# Fitting a nanobody to a DUF3126 family protein

This site posed the problem of covering a hydrophobic patch bordered by charge. On the target, a DUF3126 family protein from Parvularcula, strands presented aromatic and aliphatic side chains alongside an arginine and a strongly acidic loop. A binder had to bury the greasy surface while accommodating those charges.

Target sequence: MSPTELDKLSRFLKARFRSETVTLKAVPGQGAAGVYDESEFLGLLTRDEDEGEISFDFVMRLPAEQDKISAWEISRLQQILAEVFRTEELRVEHRPNKDDSAEVYIGEEFIGVLFLDTEEDETIVSFNMGILDIDLDDAEGSA

Starting nanobody: QVQLVESGGGLVQPGRSLRLSCAASGYKLFISITAWYRQAPGKQRELVASIFSKDIINYADSVKGRFTISRDNGKNTVYLQMNSLKPEDTAVYYCNVVVGDYWGQGTQVTVSS

Here is the predicted structure of the unmutated complex.
Amino acid sequence: MSPTELDKLSRFLKARFRSETVTLKAVPGQGAAGVYDESEFLGLLTRDEDEGEISFDFVMRLPAEQDKISAWEISRLQQILAEVFRTEELRVEHRPNKDDSAEVYIGEEFIGVLFLDTEEDETIVSFNMGILDIDLDDAEGSA
Amino acid sequence: QVQLVESGGGLVQPGRSLRLSCAASGYKLFISITAWYRQAPGKQRELVASIFSKDIINYADSVKGRFTISRDNGKNTVYLQMNSLKPEDTAVYYCNVVVGDYWGQGTQVTVSS
Repeated sequence: MSPTELDKLSRFLKARFRSETVTLKAVPGQGAAGVYDESEFLGLLTRDEDEGEISFDFVMRLPAEQDKISAWEISRLQQILAEVFRTEELRVEHRPNKDDSAEVYIGEEFIGVLFLDTEEDETIVSFNMGILDIDLDDAEGSA
Repeated sequence: QVQLVESGGGLVQPGRSLRLSCAASGYKLFISITAWYRQAPGKQRELVASIFSKDIINYADSVKGRFTISRDNGKNTVYLQMNSLKPEDTAVYYCNVVVGDYWGQGTQVTVSS
């Protein structure tokens, strides 16, 4: 990631998390940055380029408390994410006919997906939020 | 608090294999990035490998194809499988959780005939 991309992403994520203490730090492995709030690691930001179109993926990993995204797990994850995003407008909603994933909204805006990810001997909740290059231009105001 | 304990180092002949382990307590490794670094006498510490998830893994060019990083989340342990060892791999190997800059004590790997 370039310094310009990191600066744009920083502004976007500060706005998204409603926190001026959000910072980005380049991590080992080209094209990735750690997202922090003060000293707490929130997740990994990766860059993707597909046919000249640039996008970014924010990935946050959480302990799973159940083997499915039940109503109980949705309530728990909604409380966690509402605190992370500092808004009571955050909602976690079931996907039809799915018990291993859910959609995340702030108000009417879809922001990402929660899904169960199994790595060897443990189930993990992954929160994935896509960020398009055009979304960075809107948040920046000017370059 | 957060503790990292490396093990599995030793003296081996060139071409042989070793598996390093980094057991963690006080922090779930899968939440963040865990890395292996090494430092040979008189050299700067260098990144060897890092893991965030099964799909996001990075290696130094000098170890690609020979070393494999992996994680057992149930045991909260990260591994470094080191195959085809060379004298140039001789170093103290350190486990690092990038967030909060936590380090283990290091484990010595010596590759010599």

Numbering runs sequentially along each chain, without an antibody numbering scheme. Every structure and outcome here was computed, and none was measured.

## Phe30 to Leu, Ile33 to Val and Val99 to Ala

The first design made these three changes and was predicted to outperform the starting nanobody. In CDR1, Leu30 kept contact with the target's Arg61 and Ile124 but lost Leu62 and Pro63, while Val33 kept Leu44 but lost Val27. In CDR3, Ala99 still lay against the target's Phe41, and the backbones of binder residues 98 and 99 gained hydrogen bonds to the target's Tyr36. No single change could yet be credited, and all three were carried forward as the running best.

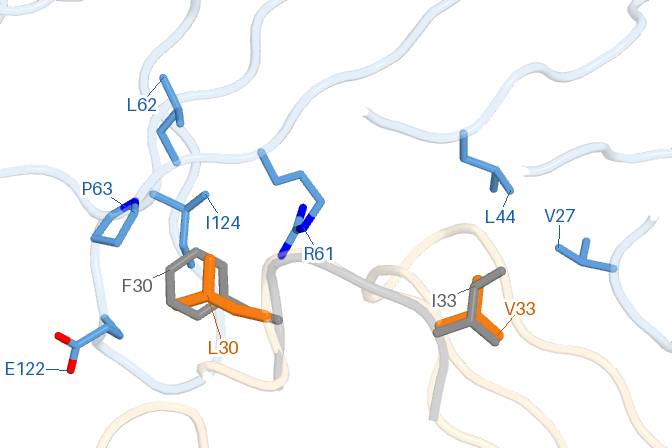
Phe30 to Leu and Ile33 to Val near the target's Val27, Leu44, Arg61 and Ile124, with old side chains gray, new ones orange and target residues blue. Throughout, dashed lines are the polar contacts of just the one model drawn; the text counts only contacts that most of the models share.

## Ser53 to Thr

The Ser53 to Thr variant was impaired in predicted binding. This CDR2 serine had only grazed the target's Arg61 and Glu119. Threonine packed against Arg61, but the binder's Ile56 left the target's Leu44, so the added methyl may have displaced the loop.

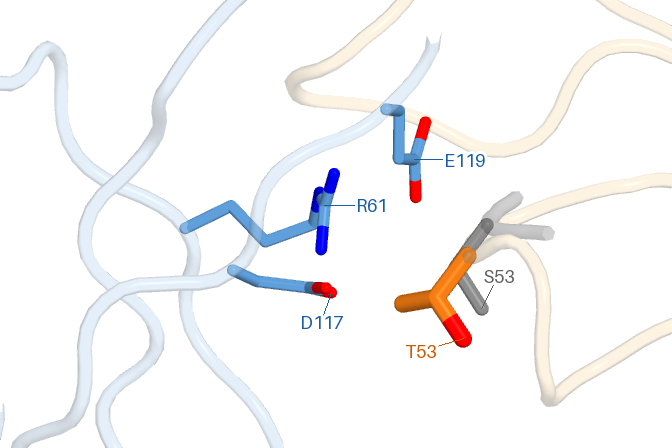
Ser53 to Thr beside the target's Arg61, Asp117 and Glu119.

## Val98 to Pro

Predicted affinity was about level with the running best after Val98 to Pro. Proline has no amide hydrogen to donate, and both CDR3 backbone bonds to the target's Tyr36 disappeared, while the binder's Leu30 gained the target's Pro63. Those bonds seemed dispensable, but valine stayed.

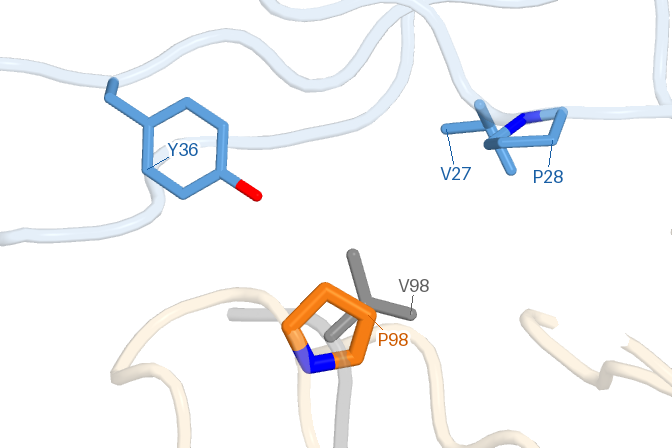
Val98 to Pro with the target's Val27, Pro28 and Tyr36.

## Leu30 to Phe

With Leu30 returned to Phe, the binder was expected to outbind the running best. The ring kept the backbone hydrogen bond to the target's Arg61 and extended the packing from Ile124 to Arg61, Leu62 and Pro63, probably filling space that leucine had left. The binder's framework residues Arg71 and Asn73 also engaged the target's Glu120 and, for Asn73, Asp121. This became the running best.

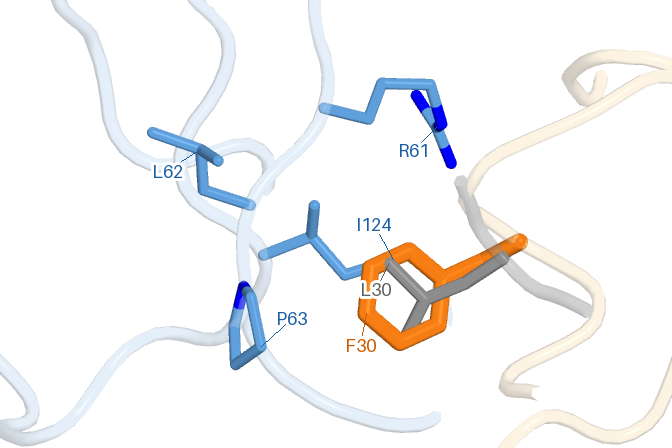
Leu30 to Phe among the target's Arg61, Leu62, Pro63 and Ile124.

## Ile31 to Leu, Ser32 to Asp and Lys54 to Thr

With these changes in place, the binder fell far below the running best in the prediction, and had no reliable placement. Ser32 had rested on the target's Phe41, Lys54 had paired with its Glu119, and Ile31 had been peripheral. Putting a carboxylate beside a ring or removing a salt bridge could each have hurt.

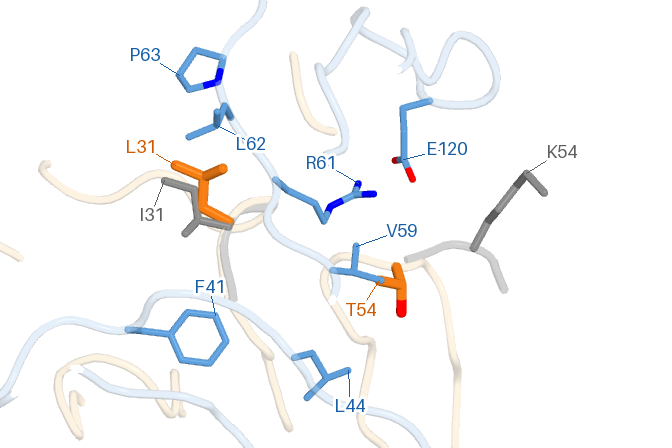
Lys54 to Thr and Ile31 to Leu, overlaid on the earlier pose near the target's Phe41, Arg61 and Glu120.

## Ala99 to Val

Ala99 to Val gave a binder predicted to bind far more weakly than the running best. Both side chains met the target's Phe41, but the binder's Val98 lost its bond to the target's Tyr36. Since proline had shed that bond harmlessly, crowding by the branched valine seemed the likelier cause. This reversal isolated alanine as a useful part of the first design.

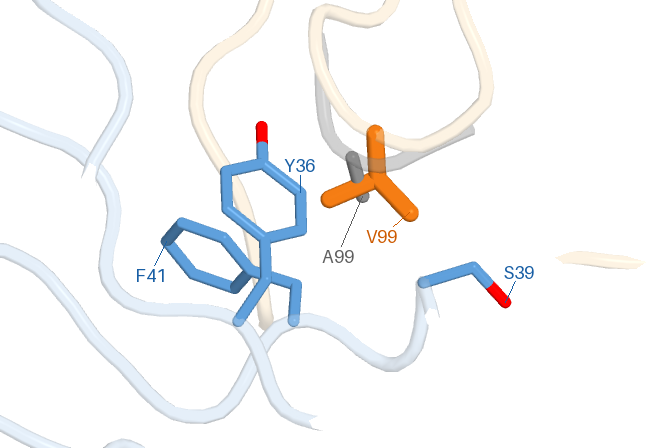
Ala99 to Val beside the target's Tyr36, Ser39 and Phe41.

## Phe30 to Lys

The design carrying Phe30 to Lys was computed to underperform the running best by a wide margin. Lysine formed a salt bridge with the target's Glu122 and still reached Ile124, but gave up packing on Arg61, Leu62 and Pro63. An ion pair apparently could not repay the lost ring.

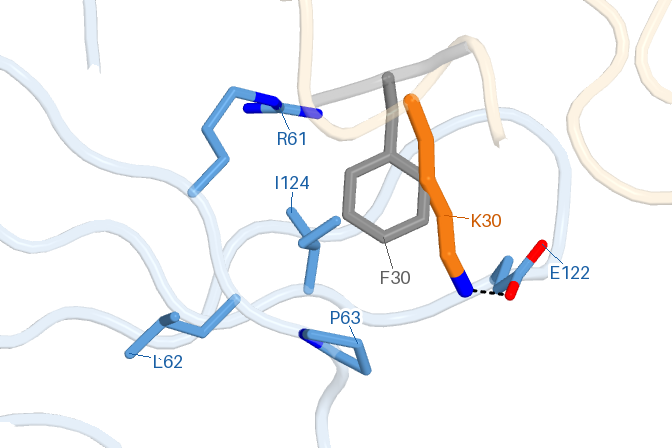
Phe30 to Lys with the target's Arg61, Leu62, Pro63, Glu122 and Ile124.

## Phe52 to Leu

Predicted binding was severely impaired by Phe52 to Leu in CDR2. Leucine touched the same target residues, Leu44, Val59 and Arg61, so its own contacts did not explain the drop. The binder's Phe30 and Ile56 both lost packing, suggesting that the broad ring had helped seat its neighbors.

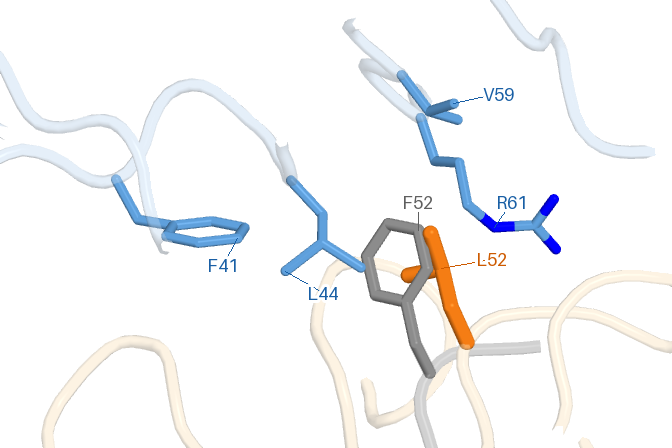
Phe52 to Leu over the target's Phe41, Leu44, Val59 and Arg61.

## Phe52 to His

After Phe52 to His, modelled affinity was greatly diminished versus the running best, and no dependable pose emerged. Histidine kept a flat ring, but a smaller, polar one, presumably ill suited to the target's Leu44 and Val59.

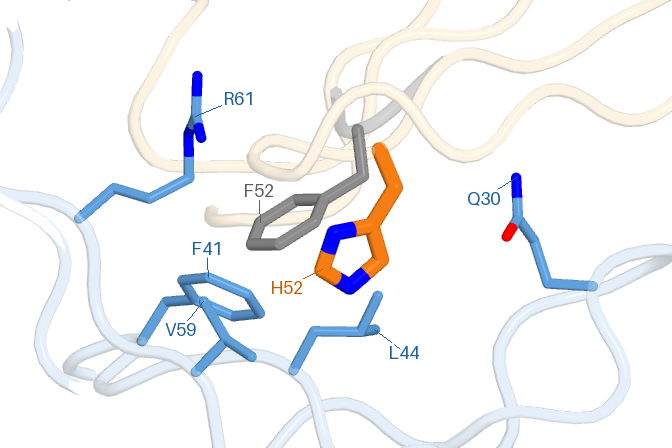
Phe52 to His, overlaid on the earlier pose by the target's Leu44, Val59 and Arg61.

## Phe52 to Gln, Ser53 to Leu and Asn58 to Phe

As long as these three changes were included, the binder was expected to trail the running best badly. Its position was uncertain. The design removed the Phe52 ring, enlarged residue 53 and replaced Asn58, which had hydrogen-bonded to the backbone of the target's Gly29. Losing the ring might have sufficed, though the effects could not be separated.

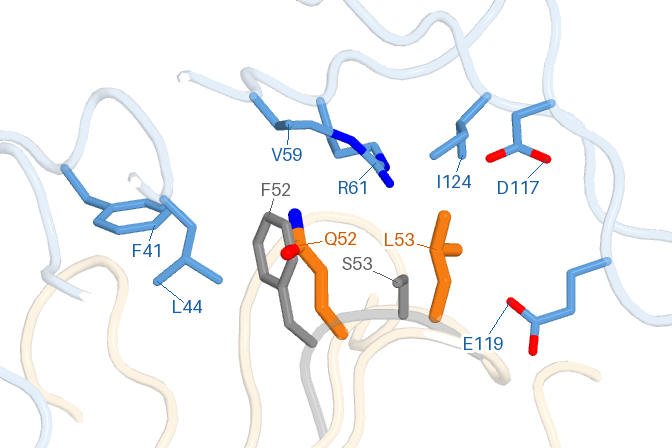
Phe52 to Gln and Ser53 to Leu near the target's Leu44, Val59, Arg61 and Glu119.

## Ser32 to Leu

With Ser32 to Leu in place, the modelled binder did far worse than the running best. Leucine still met the target's Phe41, but the binder's Phe30 lost packing on the target's Arg61, and its Arg71 lost the salt bridge to Glu120. The extra bulk probably nudged the nanobody out of position.

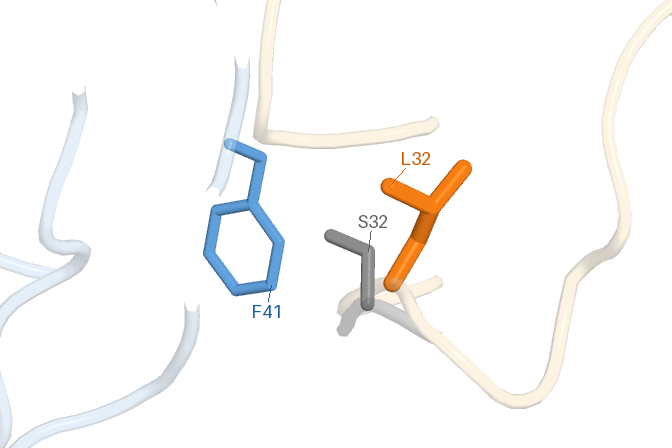
Ser32 to Leu against the target's Phe41.

## Phe30 to Leu, Ile31 to Met and Ile57 to Gln

This design was predicted to bind much more weakly than the running best. The pose shifted, with Met31 taking up packing on the target's Arg61 and Leu62 as Leu30 gave it up. Gln57 made no lasting contact, where isoleucine had brushed the target's Gln30. Leucine at 30 was already the poorer choice, but the other changes may have contributed.

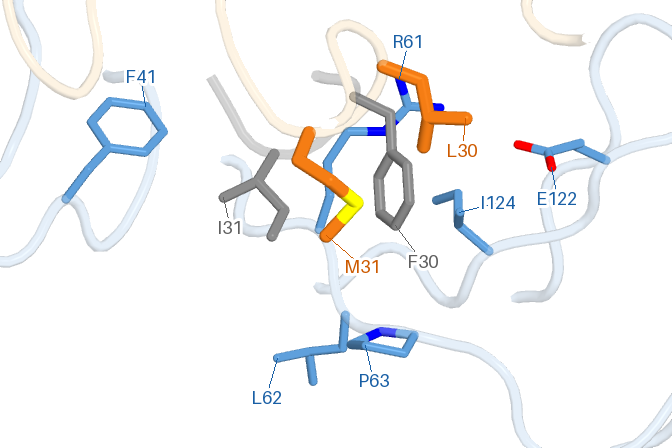
Phe30 to Leu and Ile31 to Met near the target's Arg61, Leu62, Pro63 and Ile124.

## Tyr27 to Arg, Ile31 to Val and Ser50 to Asp

Against the running best, this combination was computed to lose heavily, and could not be placed with confidence. Tyr27 and Ile31 had only skimmed the target's Phe41, while Ser50 had hydrogen-bonded to its Gln30. Burying either new charge might have been costly, but neither was tested alone.

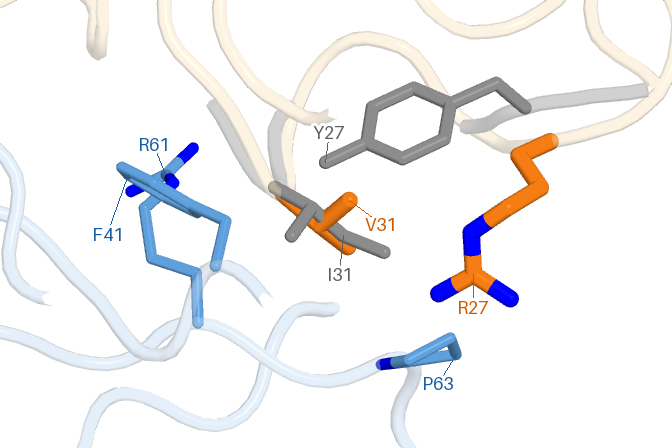
Ile31 to Val and Tyr27 to Arg near the target's Phe41, Arg61 and Pro63.

## Ser32 to Arg, Val33 to Ala and Ser50 to Asp

Predicted binding was badly impaired in this variant, whose pose remained unresolved. Arginine put bulk and charge where serine had met the target's Phe41, alanine trimmed a side chain that had covered its Val27 and Leu44, and aspartate again replaced Ser50. Any of these could have been responsible.

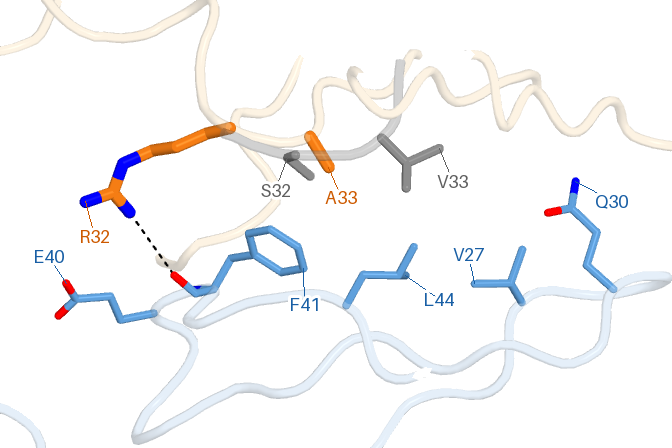
Ser32 to Arg and Val33 to Ala near the target's Val27, Phe41 and Leu44.

## Lys54 to Asn

Expected affinity fell far below the running best with Lys54 to Asn, leaving no trustworthy pose. Lysine had both packed against the target's Glu119 and formed a salt bridge with it. The shorter, neutral asparagine could not supply that ion pair, suggesting that reach and positive charge mattered here.

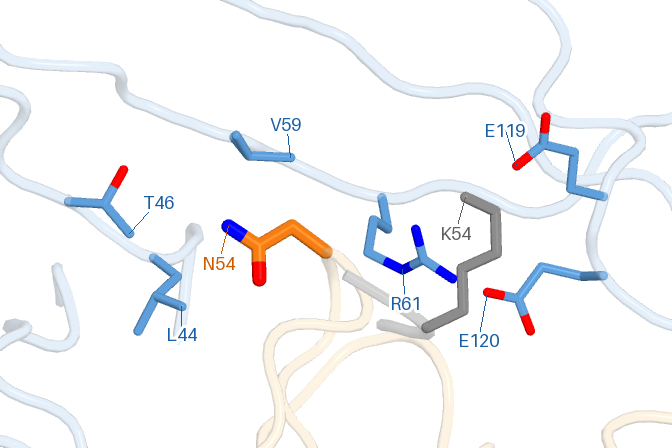
Lys54 to Asn, overlaid on the earlier pose near the target's Arg61, Glu119 and Glu120.

## Phe30 to Ile

With Phe30 to Ile included, the binder was predicted to underperform the running best greatly. Isoleucine kept the backbone bond to the target's Arg61 and touched Glu122 and Ile124, but lost packing on Arg61, Leu62 and Pro63. Hydrophobicity alone was apparently not enough.

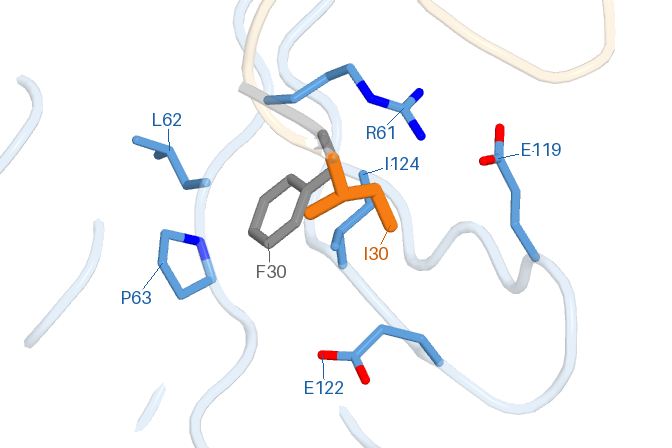
Phe30 to Ile among the target's Arg61, Leu62, Pro63, Glu122 and Ile124.

## What this target wants from a binder

The best design overall came from restoring Phe30, and differed from the start only by Ile33 to Val and Val99 to Ala. It was predicted to bind far better than the start, with a confidently modelled interface.

Final nanobody: QVQLVESGGGLVQPGRSLRLSCAASGYKLFISVTAWYRQAPGKQRELVASIFSKDIINYADSVKGRFTISRDNGKNTVYLQMNSLKPEDTAVYYCNVVAGDYWGQGTQVTVSS

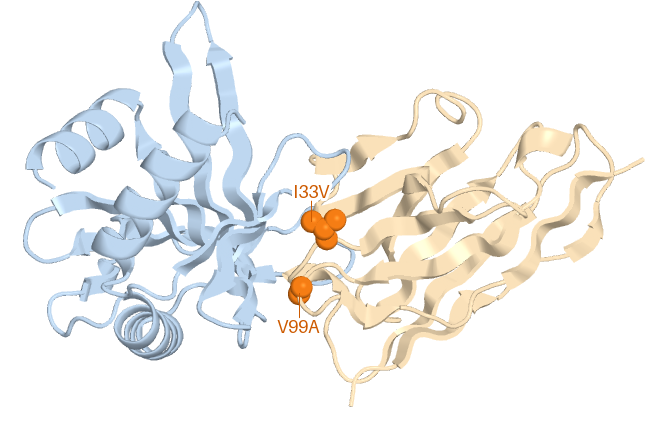
The final complex, with the target pale blue, the binder pale orange and side chains differing from the start as orange spheres.

The predictions favored two phenylalanines on the binder: Phe30 against the target's Arg61, Leu62, Pro63 and Ile124, and Phe52 over its Leu44, Val59 and Arg61. They preferred small side chains at Ser32 and Ala99, both facing the target's Phe41, and at Ser53 beside its Arg61. They also favored a long, positive Lys54 paired with the target's Glu119. The binder's Val33, Ser50 and Asn58 made contacts, but their individual worth was not established.

The changes to avoid, on these predictions, were aliphatic or polar replacements for either ring, added bulk at the small positions, and loss of the lysine.